The target is an HPt domain-containing protein from Aureobasidium: MLQHAQMAHAFQSTTTGGRTYQISKLPELDYAINTTIFREILELDDEDEQYFTRSLVCDFITLAQRTFTEMDACLETQDVKQLWSKARYLRGPSATLGVYKVESSCARIEQMTAIHDSLQTESDSKSTLCNSARIVIDQAQQHFAEAENALRLFYGMD

The starting design is a 65-residue minibinder: MEALKEFARSMADSSLFGGYEILEAEYKREHYPDADEDSFVVLTDEDWDKLNPLFLEFLREAKSL

The site is mostly helical. On the target, it includes nonpolar side chains such as Leu44, Phe52, Leu56, Phe60 and Trp84, acidic ones such as Asp46 and Asp59, and the basic Lys81, Arg88 and Arg91. The binder meets it with its second and third helices and nearby loops. Every structure here is a model, so every effect on binding is a prediction rather than a measurement.

## Variant 1: position 43

Is binding preserved with glycine in place of the binder's loop residue Leu43?

Result: No, predicted binding is greatly reduced. Leucine rests against the target's Arg88, which glycine hardly reaches, and the binder's Glu24 also stops packing there. Removing the side chain probably costs both contact surface and loop stiffness. The starting design remains the running best.

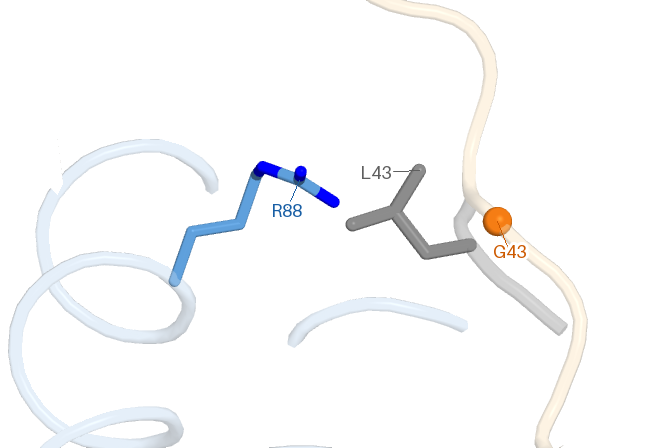
Glycine in place of Leu43 beside the target's Arg88, with the old side chain gray, the new residue orange and target residues blue. Each close-up shows one of several predicted models, with close polar atoms joined by dashes; a bond that most other predictions lack is treated as absent in the text.

## Variant 2: positions 17 and 40

Methionine in place of Phe17 in the binder's second helix, with glutamate in place of its loop residue Phe40, would impair recognition. True?

Result: True, predicted recognition is badly impaired. Methionine keeps phenylalanine's target partners except Leu63. Glutamate forms a salt bridge with the target's Lys81 and a hydrogen bond to His116, but gives up Val80, Thr113 and Ala114 and sits near the like-charged Asp117. This pair alone cannot show which substitution is responsible.

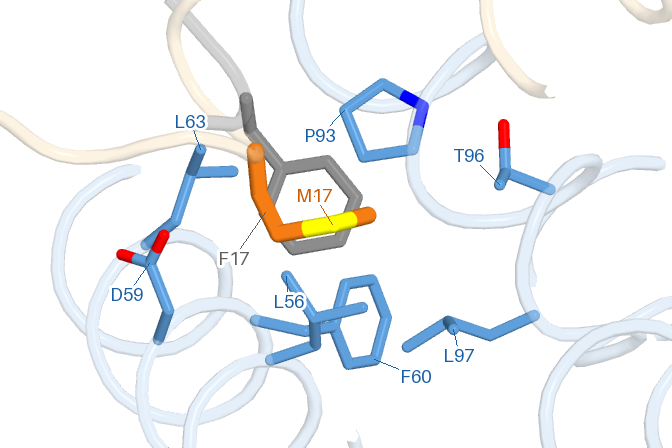
Methionine in place of Phe17 among target residues including Leu56, Phe60, Leu63 and Pro93.

## Variant 3: position 13

Where does isoleucine in place of the binder's loop residue Asp13 belong: stronger binder, weaker binder, or no change?

Result: Essentially no predicted change. Neither side chain holds a steady contact with the target. Elsewhere, the binder's Tyr20 gains contacts while Phe17 loses some, perhaps evening out. The substitution is not kept.

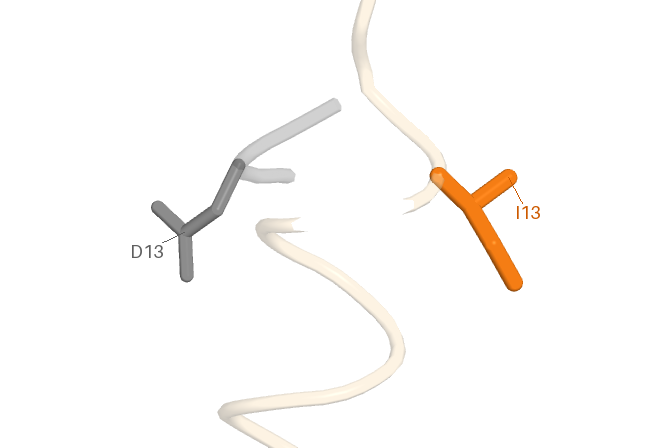
Isoleucine in place of Asp13, with the old binder laid onto the new pose and no target residue near enough to draw.

## Variant 4: position 59

Does binding survive isoleucine in place of Leu59, in the binder's third helix?

Result: Predicted binding is reduced. Leucine lies against the target's Leu44 and Leu56; isoleucine keeps Leu56 but trades Leu44 for Phe52. Both are equally large and nonpolar, so shape is the likely issue: isoleucine branches closer to the backbone.

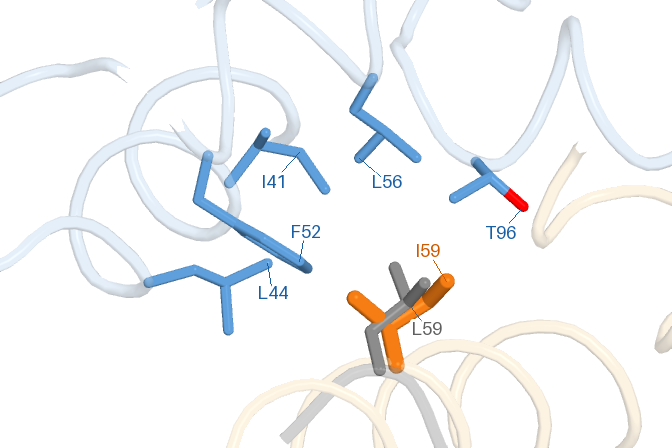
Isoleucine in place of Leu59 near the target's Leu44, Phe52 and Leu56.

## Variant 5: positions 15 and 48

Asparagine in place of the binder's loop residue Ser15, with aspartate in place of Trp48 in its third helix, would impair recognition. True?

Result: Not true; predicted recognition improves. Asparagine keeps serine's contact with the target's Asp59 and adds a hydrogen bond to its backbone. Where tryptophan lies against the target's Arg88 and Arg91, aspartate forms salt bridges with both, though near the acidic Glu103. Either substitution could be helping, and both enter the new running best.

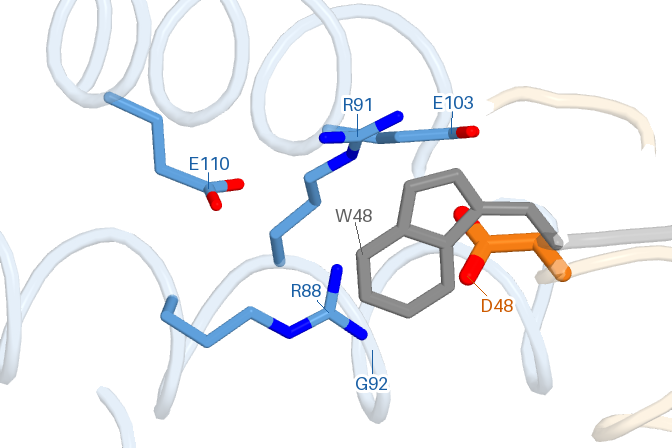
Aspartate in place of Trp48 near the target's Arg88, Arg91 and Glu103.

## Variant 6: position 40

Stronger, weaker or unchanged: which describes the binder with glutamate in place of Phe40 alone?

Result: A weaker binder, by prediction. The ring spans the target's Val80, Lys81, Trp84, Thr113, Ala114 and Asp117. Glutamate touches only Lys81, Trp84 and His116, and neighboring binder residues lose backbone hydrogen bonds to Lys81. Its new salt bridge with that lysine apparently cannot replace broad aromatic packing.

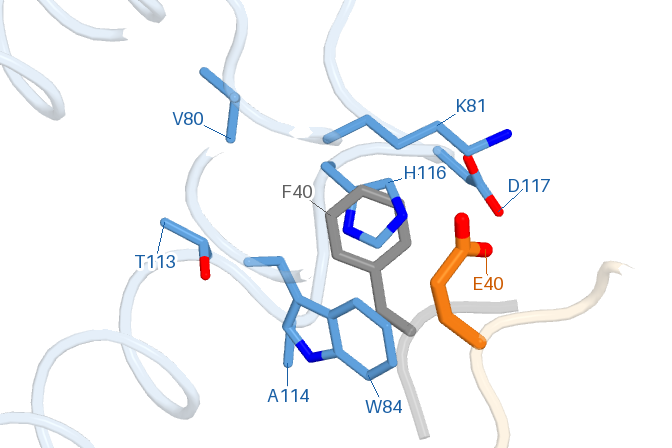
Glutamate in place of Phe40 near the target's Val80, Lys81, Trp84 and His116.

## Variant 7: positions 40 and 48

Is binding maintained when the binder has glutamate in place of Phe40 and tryptophan in place of Asp48?

Result: No, modeled binding drops. Glutamate again covers less than the ring, this time without a salt bridge to the target's Lys81. Tryptophan touches the target's Arg88 and Arg91 but cannot pair with their charges. Both losses may contribute.

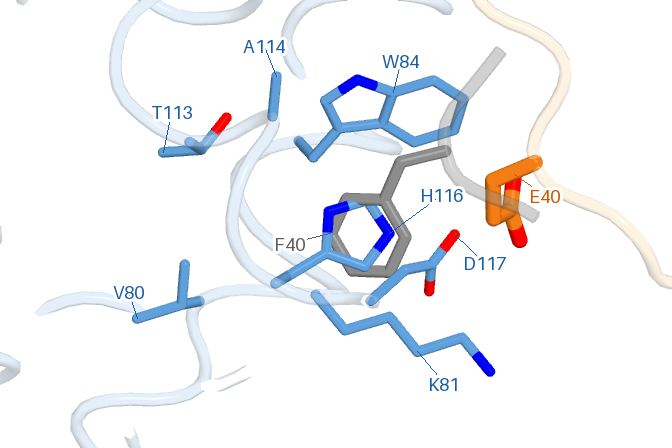
Glutamate in place of Phe40 near the target's Lys81, Trp84, His116 and Asp117.

## Variant 8: position 48

Tryptophan in place of the binder's Asp48, on its own, would impair recognition. True?

Result: True, recognition is predicted to suffer. Salt bridges to the target's Arg88 and Arg91 give way to simple packing. With Asn15 still present, this isolates a benefit of aspartate, whose small, charged side chain seems to suit the arginines better than a large ring.

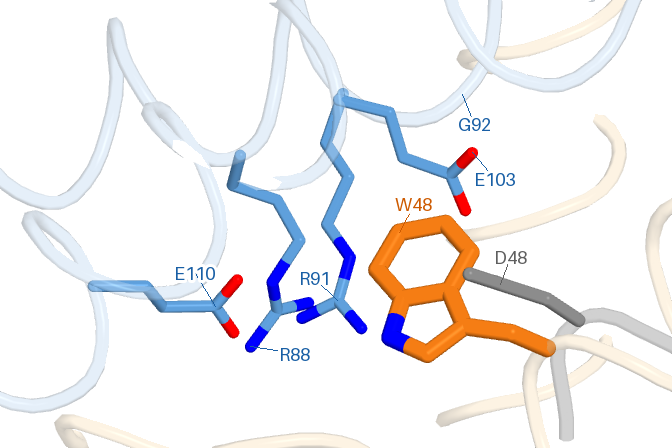
Tryptophan in place of Asp48 beside the target's Arg88 and Arg91.

## Variant 9: position 17

Which bin takes methionine in place of the binder's Phe17 alone: stronger, weaker, or no change?

Result: A stronger binder, by prediction. Methionine retains the target's Leu56, Asp59, Phe60, Pro93 and Leu97 and lets go of Leu63. It adds no partner, so the contacts do not explain the gain; a flexible chain may simply fit more comfortably than a rigid ring. Met17 joins the running best, and suspicion for the setback in variant 2 falls on Glu40.

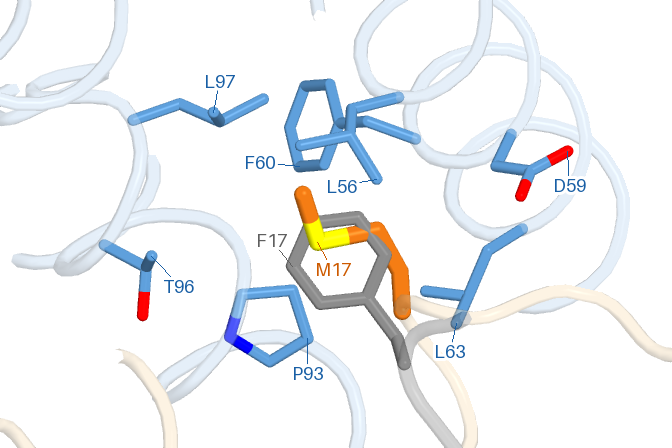
Methionine in place of Phe17 among the target's Leu56, Asp59, Phe60, Leu63, Pro93 and Leu97.

## Variant 10: positions 13 and 40

Is binding preserved with isoleucine in place of Asp13 and glutamate in place of Phe40 in the binder?

Result: No, computed binding is reduced. Position 13 still has no steady partner, while glutamate keeps only the target's Lys81 and Trp84 from the ring's broad patch. That fits the earlier Glu40 variants, although isoleucine may share the cost.

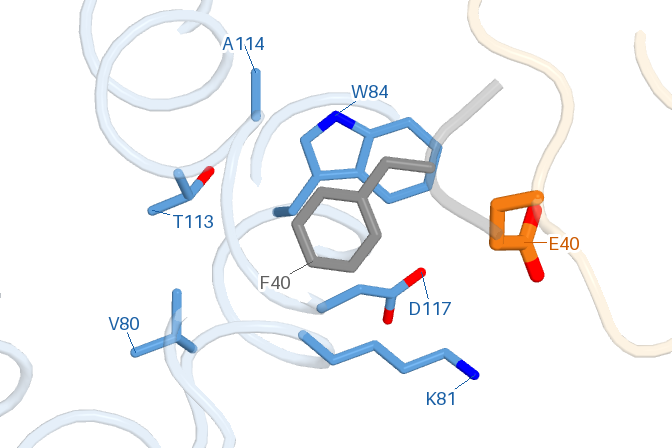
Glutamate in place of Phe40 near the target's Val80, Lys81, Trp84 and Thr113.

## Variant 11: positions 17 and 43

Leucine in place of the binder's Met17, with isoleucine in place of its Leu43, would impair recognition. True?

Result: True, modeled recognition is impaired. Leu17 keeps the target's Asp59, Phe60 and Pro93 but misses Leu56 and Leu97, which methionine and phenylalanine both reach in variant 9's comparison. Ile43 presses on the target's Arg88, which Leu43 now only grazes. Shorter reach at position 17 is a plausible cause, but it is not isolated.

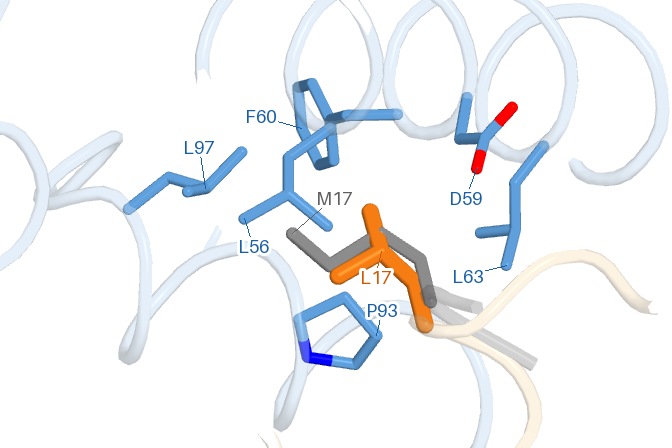
Leucine in place of Met17 near the target's Leu56, Asp59, Phe60, Pro93 and Leu97.

## Variant 12: position 13

On the present running best, does isoleucine in place of Asp13 make a stronger binder, a weaker one, or no difference?

Result: A weaker binder is predicted. Neither residue steadily touches the target, so direct contacts offer no explanation. A substitution that is neutral in the starting design need not stay neutral in a later one.

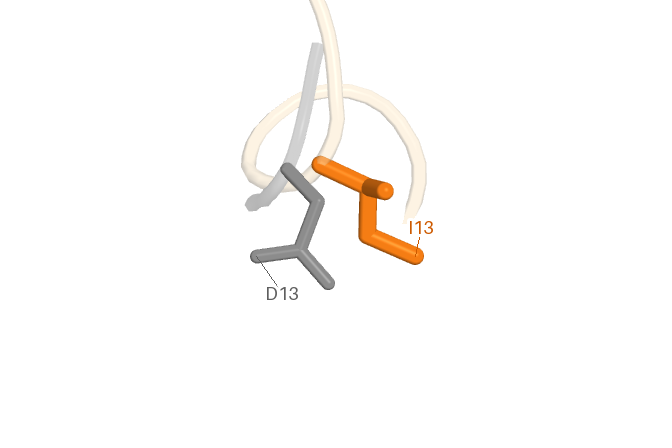
Isoleucine in place of Asp13, with no target residue close enough to show.

## Variant 13: positions 15 and 17

Does binding hold with alanine in place of Asn15 and phenylalanine in place of Met17 in the binder?

Result: No, predicted binding falls sharply. Alanine loses asparagine's packing and hydrogen bond at the target's Asp59. Phenylalanine shifts from the target's Leu56, Asp59 and Leu97 toward Leu63, Tyr89 and Leu90, and the binder's Leu16 loses its own hydrogen bond to Asp59. The whole segment appears to slide, with neither substitution separately accountable.

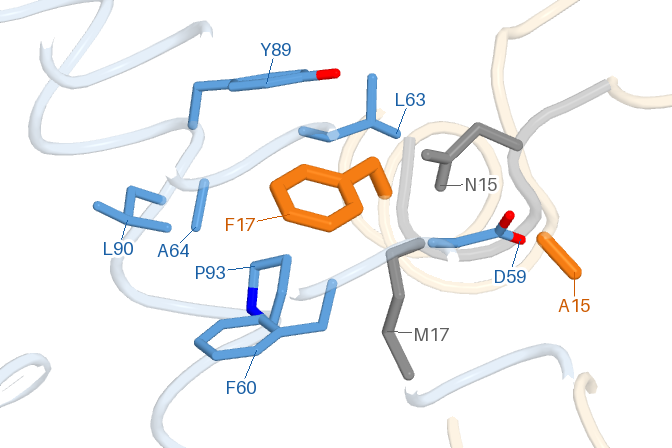
Alanine in place of Asn15 and phenylalanine in place of Met17, near the target's Asp59, Phe60, Leu63 and Tyr89.

## Variant 14: positions 45 and 55

Asparagine in place of Asp45 and arginine in place of Phe55, both in the binder's third helix, would impair recognition. True?

Result: True, and the predicted damage is large. Asparagine hydrogen-bonds to the target's Arg91, which aspartate only brushes, and arginine touches the target's Thr96 as phenylalanine does. These contacts do not explain the drop. Making the binder more positive near the target's arginines may hurt, as may losing the ring.

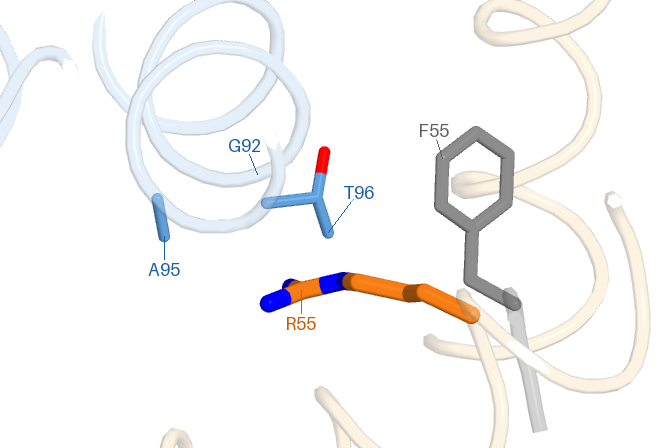
Arginine in place of Phe55 near the target's Gly92, Ala95 and Thr96.

## Variant 15: positions 48 and 62

How would you sort glutamate in place of Asp48 plus leucine in place of Ala62, in the binder's third helix: stronger, weaker, or unchanged?

Result: Much weaker, by prediction. Glutamate keeps both salt bridges to the target's Arg88 and Arg91, while leucine loses alanine's faint contact with the target's Phe52. Such small contact changes leave the loss unexplained. Either larger side chain could be awkward, and retaining the salt bridges evidently guarantees little.

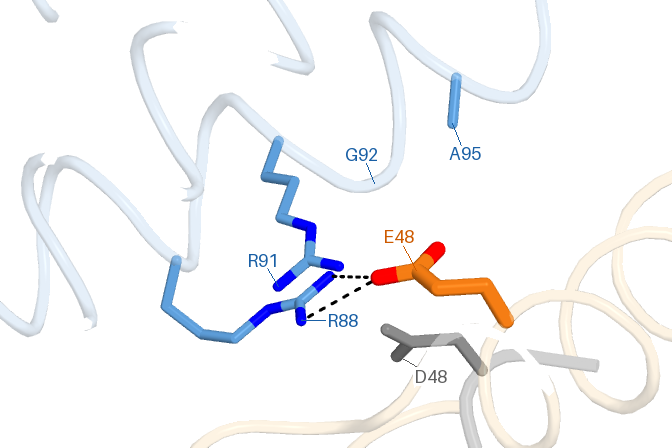
Glutamate in place of Asp48 beside the target's Arg88 and Arg91.

## Variant 16: position 48

With Met17 now in the binder, is binding preserved with tryptophan in place of Asp48?

Result: No, predicted binding is far lower. Both salt bridges disappear, and the ring settles against the target's Arg91 and Gly92 without holding Arg88. Aspartate is thus preferred on both backgrounds.

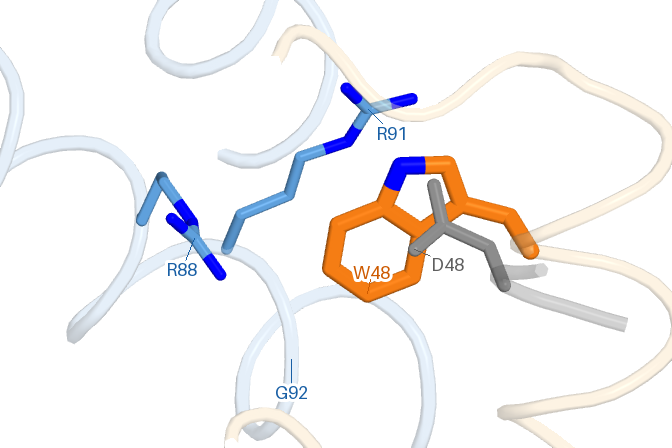
Tryptophan in place of Asp48 near the target's Arg88, Arg91 and Gly92.

## Variant 17: position 15

Serine in place of the binder's Asn15 would impair recognition. True?

Result: True, computed recognition declines. Serine still hydrogen-bonds to the target's Asp59, but lacks asparagine's combination of packing and a bond to that residue's backbone. This single substitution shows that Asn15 contributes too, probably through the reach of its amide.

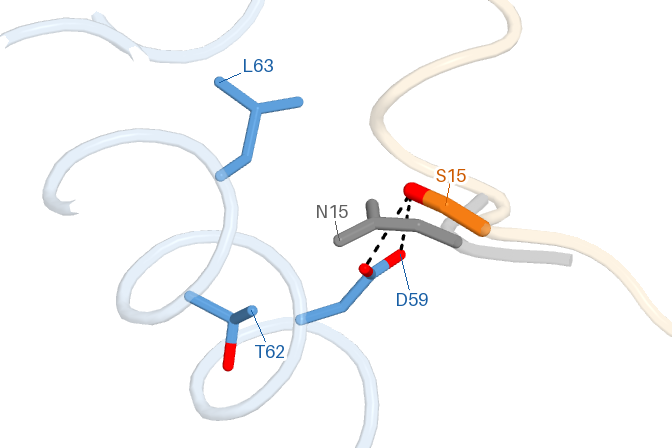
Serine in place of Asn15 near the target's Asp59, Thr62 and Leu63.

## Variant 18: position 50

Is glutamate in place of Lys50, in the binder's third helix, a case of stronger binding, weaker binding, or no change?

Result: Weaker predicted binding. Neither residue has a lasting target contact, so the cause is unclear. Reversing the charge may unsettle a helix already rich in acidic residues.

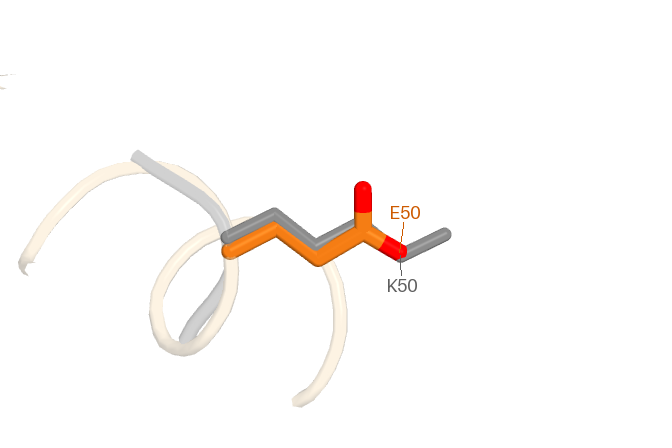
Glutamate in place of Lys50, with no target residue within drawing range.

## What the target asks of a binder

The best design overall is variant 9: MEALKEFARSMADSNLMGGYEILEAEYKREHYPDADEDSFVVLTDEDDDKLNPLFLEFLREAKSL

It carries asparagine in place of Ser15, methionine in place of Phe17 and aspartate in place of Trp48. It is predicted to bind better than the starting design, with a confidently modeled interface.

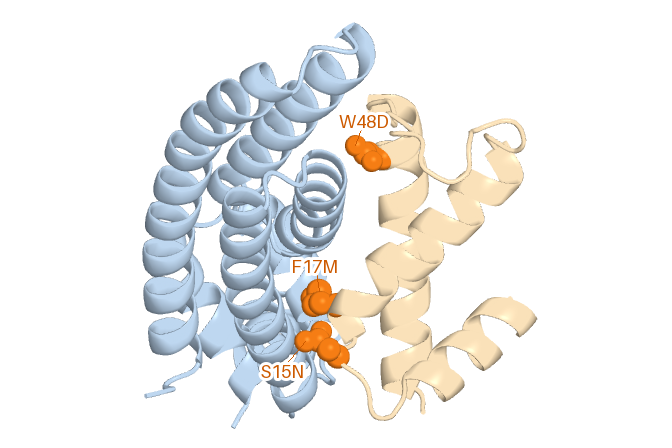
The final complex, with the target pale blue, the binder pale orange and side chains that differ from the start as orange spheres.

The predictions favor asparagine at binder position 15, bonding to the backbone of the target's Asp59, and a long, flexible methionine at 17, reaching Leu56, Phe60, Pro93 and Leu97. They favor phenylalanine at 40, covering the target patch around Trp84, and a short acidic side chain at 48, pairing with Arg88 and Arg91. At 59 they prefer leucine, against the target's Leu44 and Leu56. The binder's Leu16, Tyr20, Glu21, Glu24, Asp38, Arg60 and Lys63 also contact the target, though no variant tests them.

The predictions argue against glycine at 43, glutamate at 40 or 50, tryptophan at 48, serine at 15, and isoleucine at 13 or 59. They also favor keeping the binder's Asp45, Phe55 and Ala62, though these are changed only within pairs. Overall, they favor matching each patch in both shape and charge, without trading broad packing for a single salt bridge.